# Mutating a nanobody against a DUF3194 protein

The target was a DUF3194 domain-containing protein from Methanobacteriales: MKNKLKNLTQEDLNQISDFISSSAQNFISQKVSQKEINDLDIKVELSYDEKLEVDITIDLSLDDLSSASPDIVDEAIEHSFEVLEPFLDLNFRT

The starting binder was a 114-residue nanobody (VHH): QVQLVESGGGLVQAGGSLRLSCAASGSIDGAIMLGWYRQAPGKQRELVAAILSGGRTFYADSVKGRFTLSRDNAKNTVYLQMNSLKPEDTAVYYCNVLFETPYWGQGTQVTVSS

The predicted pose of the binder on its target:
Amino acid sequence: MKNKLKNLTQEDLNQISDFISSSAQNFISQKVSQKEINDLDIKVELSYDEKLEVDITIDLSLDDLSSASPDIVDEAIEHSFEVLEPFLDLNFRT
Amino acid sequence: QVQLVESGGGLVQAGGSLRLSCAASGSIDGAIMLGWYRQAPGKQRELVAAILSGGRTFYADSVKGRFTLSRDNAKNTVYLQMNSLKPEDTAVYYCNVLFETPYWGQGTQVTVSS
């Protein structure tokens, strides 16, 4: 199968985690100005025990006057998974 | 569609330096990732250095502290400054731009002699 993951090293997992975190942060930053953000915490948990499992948790606190969509966290997570697939295809499948 | 042309490869003594360039035929803004890969004979291609969406960079552990990635948006060009080169760095180096699919250059040979 062309699209199986290779055996991932710890360096590989770190790169995947950094990619996901950067993608989510960039998505939010393009839709919400920095001054509207009171706090942003992105947690990426990876599990690799036969297959790669990815859990993304985003805690976003916005200024009271922000007009940002209430869906932005869910959209950032969705976006992160969308761009993850070509990133995995390029770098981590055999 | 984007075409990529690498330059700057060659033969260098261990401890020396090279600067690779990758000129793009069109805008590379909006790419998911911009980067350099390398492939040594008999080995799989590996990611060497990348600029991710949002501007964060990362480097393979084997090159951290020795290689520096940069870009010149006015010239649509990505650079890889390679210092303190080792024989283990010998490979064909490929520029890559990732949108929904990857675009590759033709590659430039880097050979580090001891």

The site was a helical surface of the target. Initially, the nanobody's CDR1 lay against target Phe19, Val83, Pro86 and Phe87, and its CDR2 against Gln15, Phe19, Ser22, Gln25 and Asn26. CDR3 and the framework covered target Pro86, Leu90 and Asn91. Numbering is sequential along each chain and follows no antibody scheme.

Nothing was measured in a laboratory: the structures were computed, as was the score used to judge each effect. Each design was made from, and compared with, the reference, meaning the best sequence up to that point. Mutations always refer to the binder.

## Design 1: Ser53Arg, Phe58Tyr and Asn96His

Combining Ser53Arg and Phe58Tyr in CDR2 with Asn96His in CDR3 was strongly disfavored by the calculation. In the reference, Ser53 hydrogen-bonded to target Asn26, Phe58 rested against target Gln15, and Asn96 grazed target Leu90. The mutant could not be placed reliably on the target, and no single mutation could be blamed.

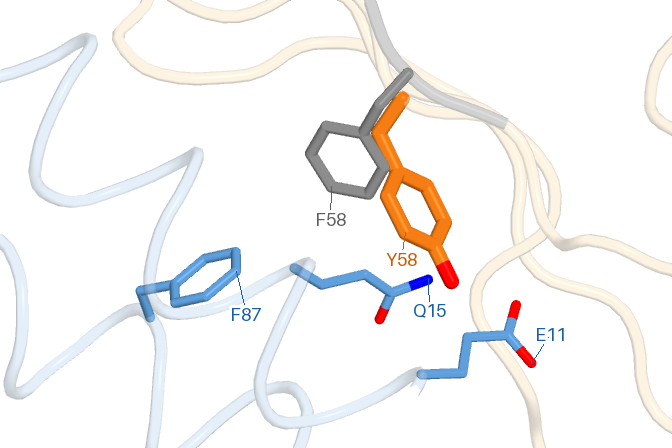
Phe58Tyr laid onto the earlier pose near target Glu11, Gln15 and Phe87, with the old side chain gray, the new one orange and target residues blue. In every panel, a dashed line is a polar contact in that particular model; the text goes by what most predictions agree on, which may be fewer bonds.

## Design 2: Gly54Gln

Gly54Gln in CDR2 was expected to reduce affinity. The glycine had only brushed target Asn26, and with glutamine the binding geometry became uncertain. A long side chain may have been hard to accommodate in this part of the loop.

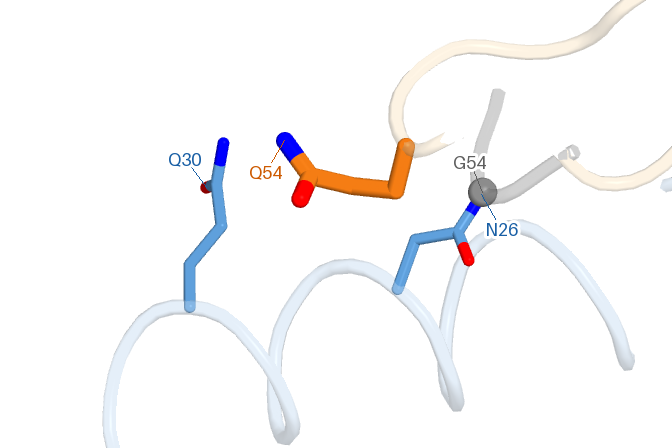
Gly54Gln with target Asn26 and Gln30.

## Design 3: Glu100Lys

The CDR3 charge reversal Glu100Lys left the score essentially unchanged. Both residues made only glancing contact with target Pro86, suggesting that charge mattered little at this edge of the interface. The mutation was not kept.

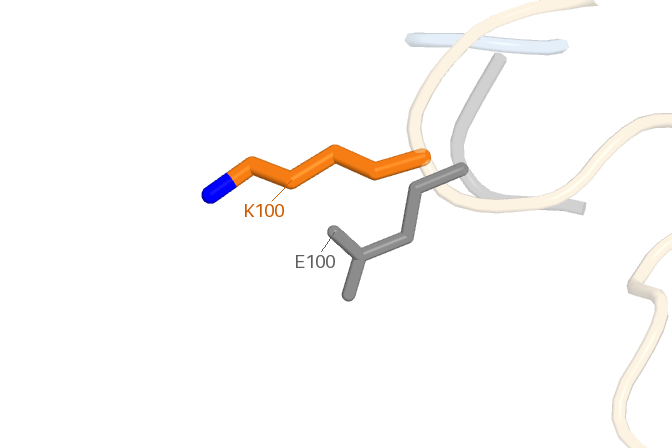
Glu100Lys, with no target residue close enough to be drawn.

## Design 4: Ser53Thr

With Ser53Thr in CDR2, the calculation showed no clear preference. Serine's hydrogen bond to target Asn26 gave way to packing against the same residue. Threonine adds just a methyl group, and its contact may have offset the lost bond. Serine stayed.

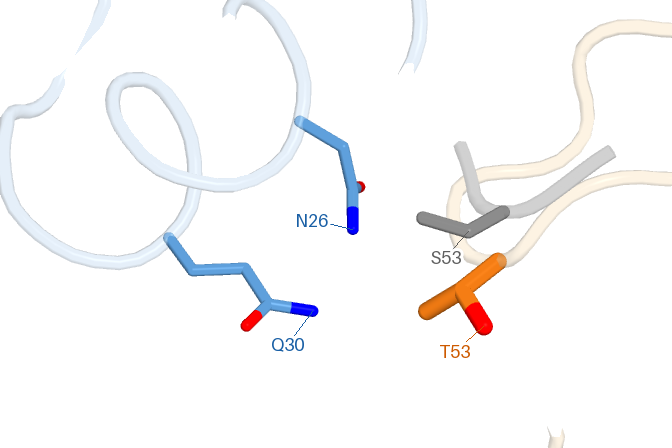
Ser53Thr with target Asn26 and Gln30.

## Design 5: Phe58Leu

Phe58Leu in CDR2 was far superior by the score and became the reference. The aromatic ring had lain against target Gln15, whereas leucine contacted target Asp18. A smaller, branched side chain may have fitted the helix more easily, although this change of partner hardly explained so large a gain.

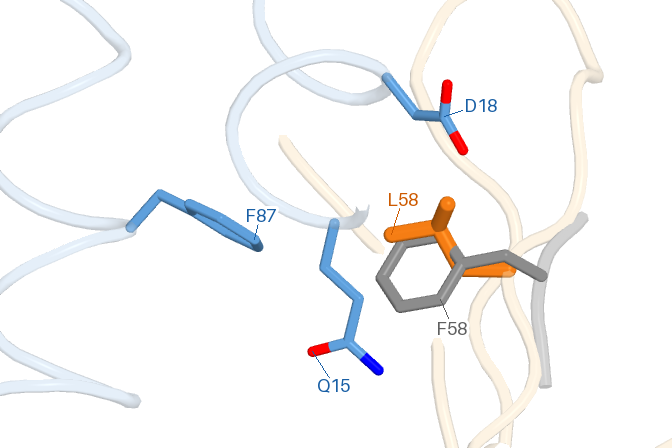
Phe58Leu with target Gln15, Asp18 and Phe87.

## Design 6: Gly54Ile

Gly54Ile in CDR2 was expected to reduce affinity sharply. Glycine's faint contact with target Asn26 disappeared, isoleucine found no lasting partner, and binder Arg56 lost its packing against target Ser22. The bulky, β-branched residue probably disturbed the loop while offering nothing in return.

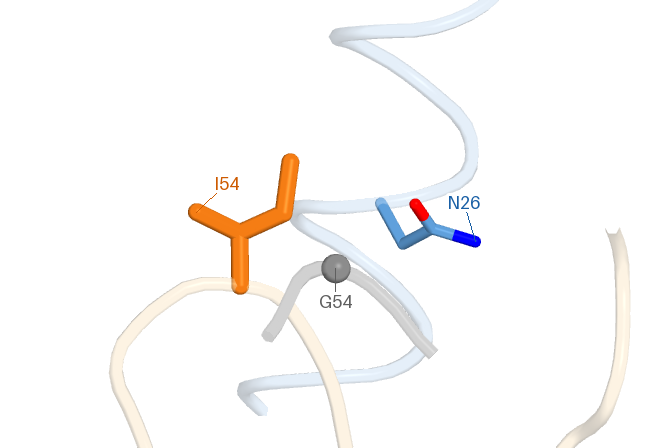
Gly54Ile with target Asn26.

## Design 7: Gly30Asn, Ile32Asp and Arg56Ile

Gly30Asn and Ile32Asp in CDR1, together with Arg56Ile in CDR2, were favored by the calculation, and all three entered the reference. Gly30 had lacked a stable contact, but Asn30 bonded through its backbone to target Asn26 and leaned on target Gln30. Ile32 had touched target Phe19, Val83 and Pro86. Asp32 kept the first two and added hydrogen bonds to target Ser23, Asn26 and His79, polar groups well suited to a carboxylate.

Arg56 had hydrogen-bonded to target Ser21, Gln25 and the Asp18 backbone, while Ile56 simply lay against Asp18. The pose also shifted. Binder Lys64 gained a salt bridge to target Glu11, binder Ser53 bonded to the backbone of target Ser22, and binder Leu58 left target Asp18. The gain could be credited only to the set as a whole.

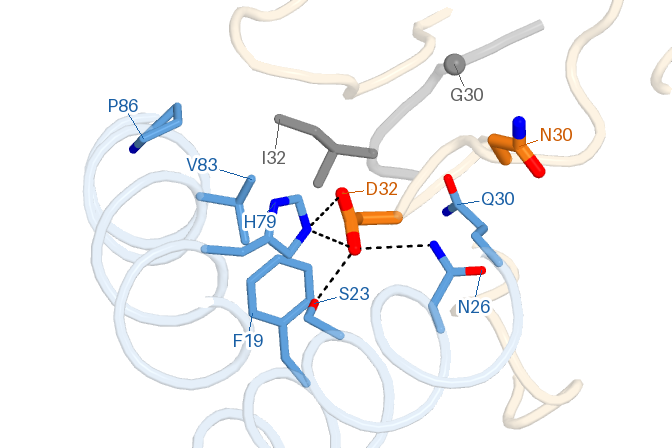
Ile32Asp and Gly30Asn with target Phe19, Ser23, Asn26, Gln30, His79 and Val83.

## Design 8: Gly54Ser

Gly54Ser in CDR2 was expected to enhance affinity and was carried forward. In the shifted pose, glycine had no persistent partner. Serine nestled against target Ser22 and hydrogen-bonded to it through both backbone and side chain. Binder Leu52 and Ser53 also gained contacts with that residue, as did binder Asp32 with target Ser23. A small hydroxyl side chain apparently secured the loop without crowding it.

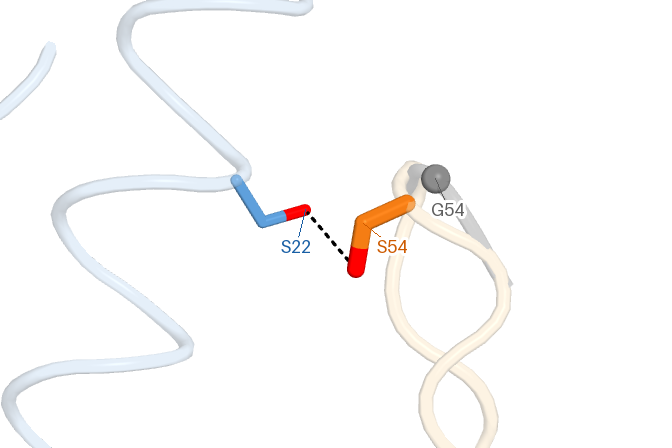
Gly54Ser with target Ser22.

## Design 9: Pro102Ile

Pro102Ile in CDR3 scored about level with the reference and was not adopted. Isoleucine preserved proline's contact with target Leu90 and also reached target Pro86, but binder Asp32 lost touch with target Val83. Either nonpolar residue seemed adequate for this hydrophobic patch.

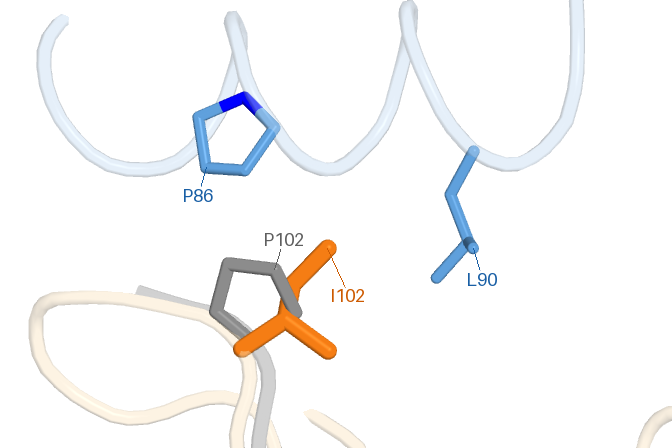
Pro102Ile with target Pro86 and Leu90.

## Design 10: Ser53Tyr, Ser54Gln and Pro102Leu

Ser53Tyr and Ser54Gln in CDR2, combined with Pro102Leu in CDR3, were far inferior by the score. Both serines had hydrogen-bonded to target Ser22. Tyr53 kept a backbone bond there and stretched along target Gln25 and Asn26 to bond with Ser29, while Gln54 merely skimmed Gln25. Leu102 maintained the contact with target Leu90, but binder Leu98 left target Phe87. Disruption of the serine network was a plausible cause, though the mutations were not separated.

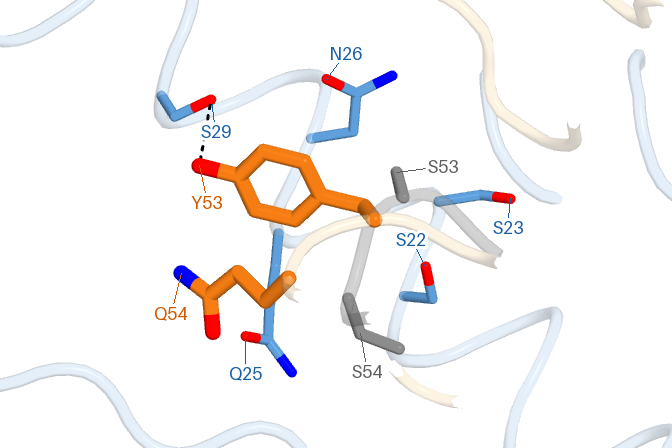
Ser53Tyr and Ser54Gln with target Ser22, Gln25, Asn26 and Ser29.

## Design 11: Met33Ile

The calculation heavily disfavored Met33Ile in CDR1. Methionine had rested on target Phe87. Isoleucine touched both target Phe87 and Phe19, yet binder Ser54 lost a hydrogen bond to target Ser22. Branching near the backbone may have altered how the nanobody sat, despite the added hydrophobic contact.

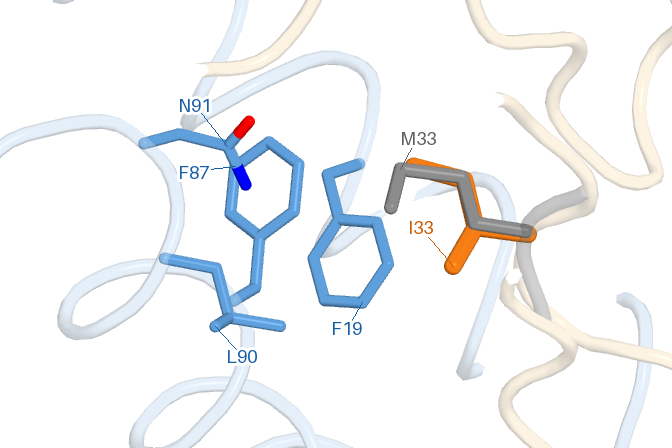
Met33Ile with target Phe19, Phe87, Leu90 and Asn91.

## Design 12: Ser54Tyr

For Ser54Tyr in CDR2, a large reduction in affinity was expected. Tyrosine abandoned serine's bonds to target Ser22, lying instead along target Gln25 and Asn26 and bonding to Ser29 and the Gln25 backbone. Binder Leu52 lost its contact with target Ser22, and binder Ser53 lost a backbone bond to it. Like glutamine and isoleucine, tyrosine was probably too large here.

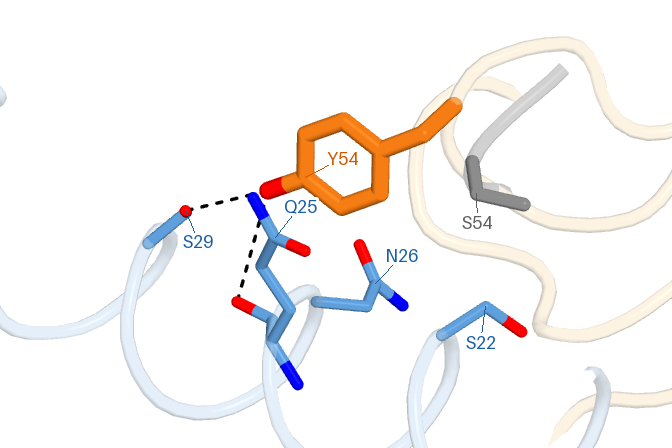
Ser54Tyr with target Ser22, Gln25, Asn26 and Ser29.

## Design 13: Asp32Lys

Asp32Lys in CDR1 proved greatly inferior by the score. Aspartate had hydrogen-bonded to target Ser23, Asn26 and His79, whereas the lysine design yielded no trustworthy complex. A long, positive side chain that cannot accept hydrogen bonds was presumably a poor substitute for a compact carboxylate.

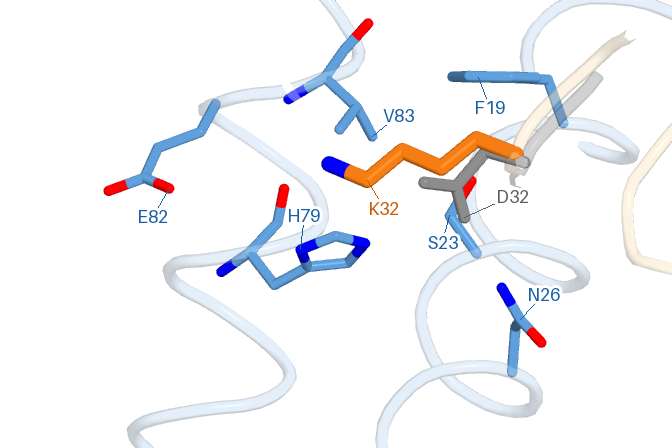
Asp32Lys laid onto the earlier pose, with target Phe19, Ser23, Asn26, His79, Glu82 and Val83.

## Design 14: Asp32Met

Asp32Met in CDR1 was also strongly disfavored by the calculation. Methionine fitted against target Phe19, Ser23, Asn26 and Val83 but made none of aspartate's hydrogen bonds. Binder Asn30 lost its hold on target Asn26 and Gln30, and binder Ser53 lost a backbone bond to target Ser22. Aspartate may thus have helped position its neighbors too.

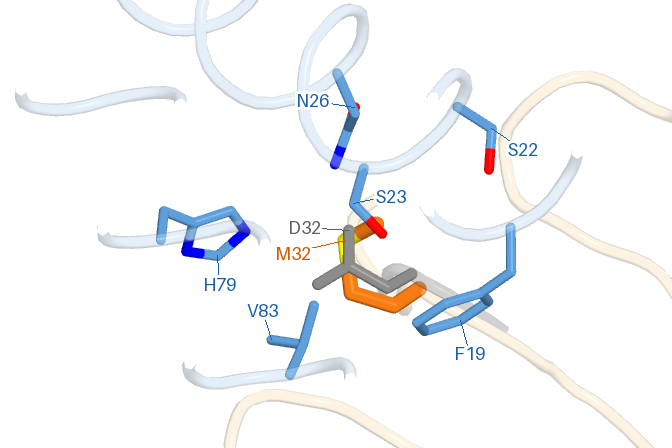
Asp32Met with target Phe19, Ser23, Asn26, His79 and Val83.

## Design 15: Asp32Phe

Asp32Phe in CDR1 was expected to reduce affinity substantially. The ring touched all of aspartate's target partners, Phe19, Ser23, Asn26, His79 and Val83, but formed no hydrogen bonds. Together with the methionine result, this suggested that filling the space could not replace satisfying its polar groups.

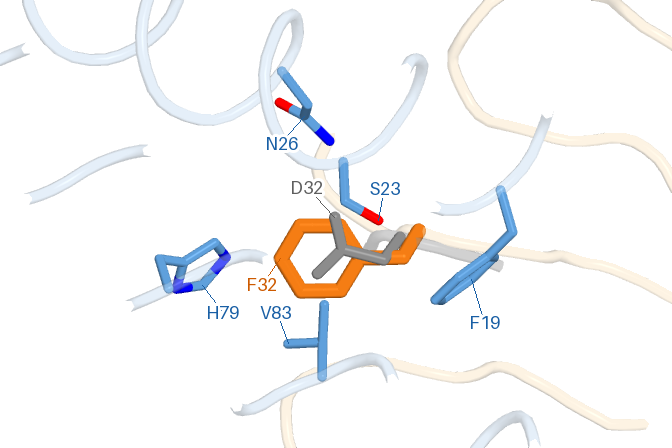
Asp32Phe with target Phe19, Ser23, Asn26, His79 and Val83.

## Design 16: Met33Gln

Met33Gln in CDR1 was inferior by the score. Glutamine retained methionine's contact with target Phe87 and added a hydrogen bond to target Asn91, while binder Leu58 also reached Phe87. These gains did not explain the decline, though burying a polar amide beside an aromatic ring may have carried a cost.

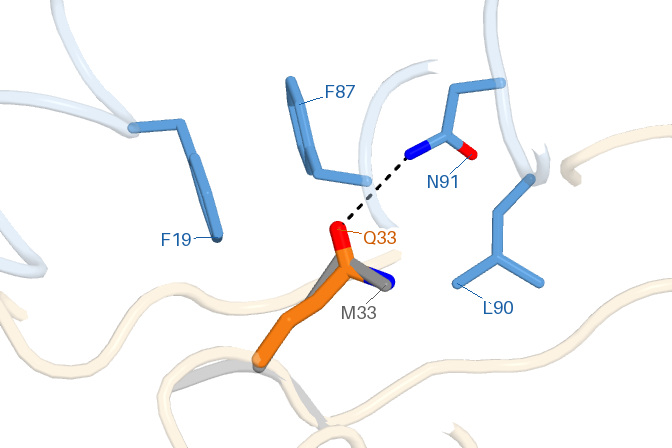
Met33Gln with target Phe19, Phe87, Leu90 and Asn91.

## The final design and what the target wants

Design 8 was the best overall, carrying Gly30Asn, Ile32Asp, Gly54Ser, Arg56Ile and Phe58Leu. It was far superior to the starting nanobody by the score, and its interface was predicted with confidence.

Its sequence was: QVQLVESGGGLVQAGGSLRLSCAASGSIDNADMLGWYRQAPGKQRELVAAILSSGITLYADSVKGRFTLSRDNAKNTVYLQMNSLKPEDTAVYYCNVLFETPYWGQGTQVTVSS

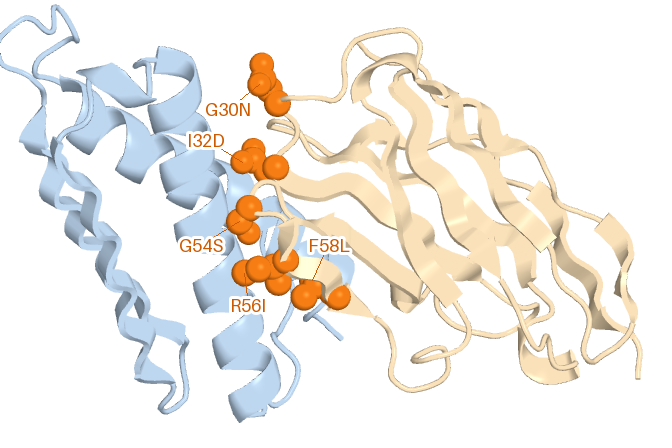
The final complex, with the target pale blue, the binder pale orange and side chains that differ from the start shown as orange spheres.

In the final pose, the predictions favored short polar side chains against the target's polar patch. Binder Asp32 bonded to target Ser23, Asn26 and His79, while binder Ser53 and Ser54 gripped target Ser22. Binder Asn30 and Ile56 flanked these contacts, although neither was tested alone.

Elsewhere, the favored contacts were mostly nonpolar. Binder Met33 met target Phe87, and leucine was preferred to phenylalanine at binder position 58, ending up beside target Gln15. Binder Leu52, Leu98, Tyr37 and Trp104, never varied, together covered target Phe19, Pro86, Phe87 and Leu90, with Tyr37 also bonding to target Asn91. Binder positions 100 and 102 tolerated lysine and isoleucine, respectively, without benefit.

The predictions argued against large side chains at binder position 54, positive or hydrophobic replacements for Asp32, and β-branched or polar replacements for Met33. Extra contacts were generally not favored when they came at the expense of the hydrogen bonds around target Ser22, Ser23 and Asn26.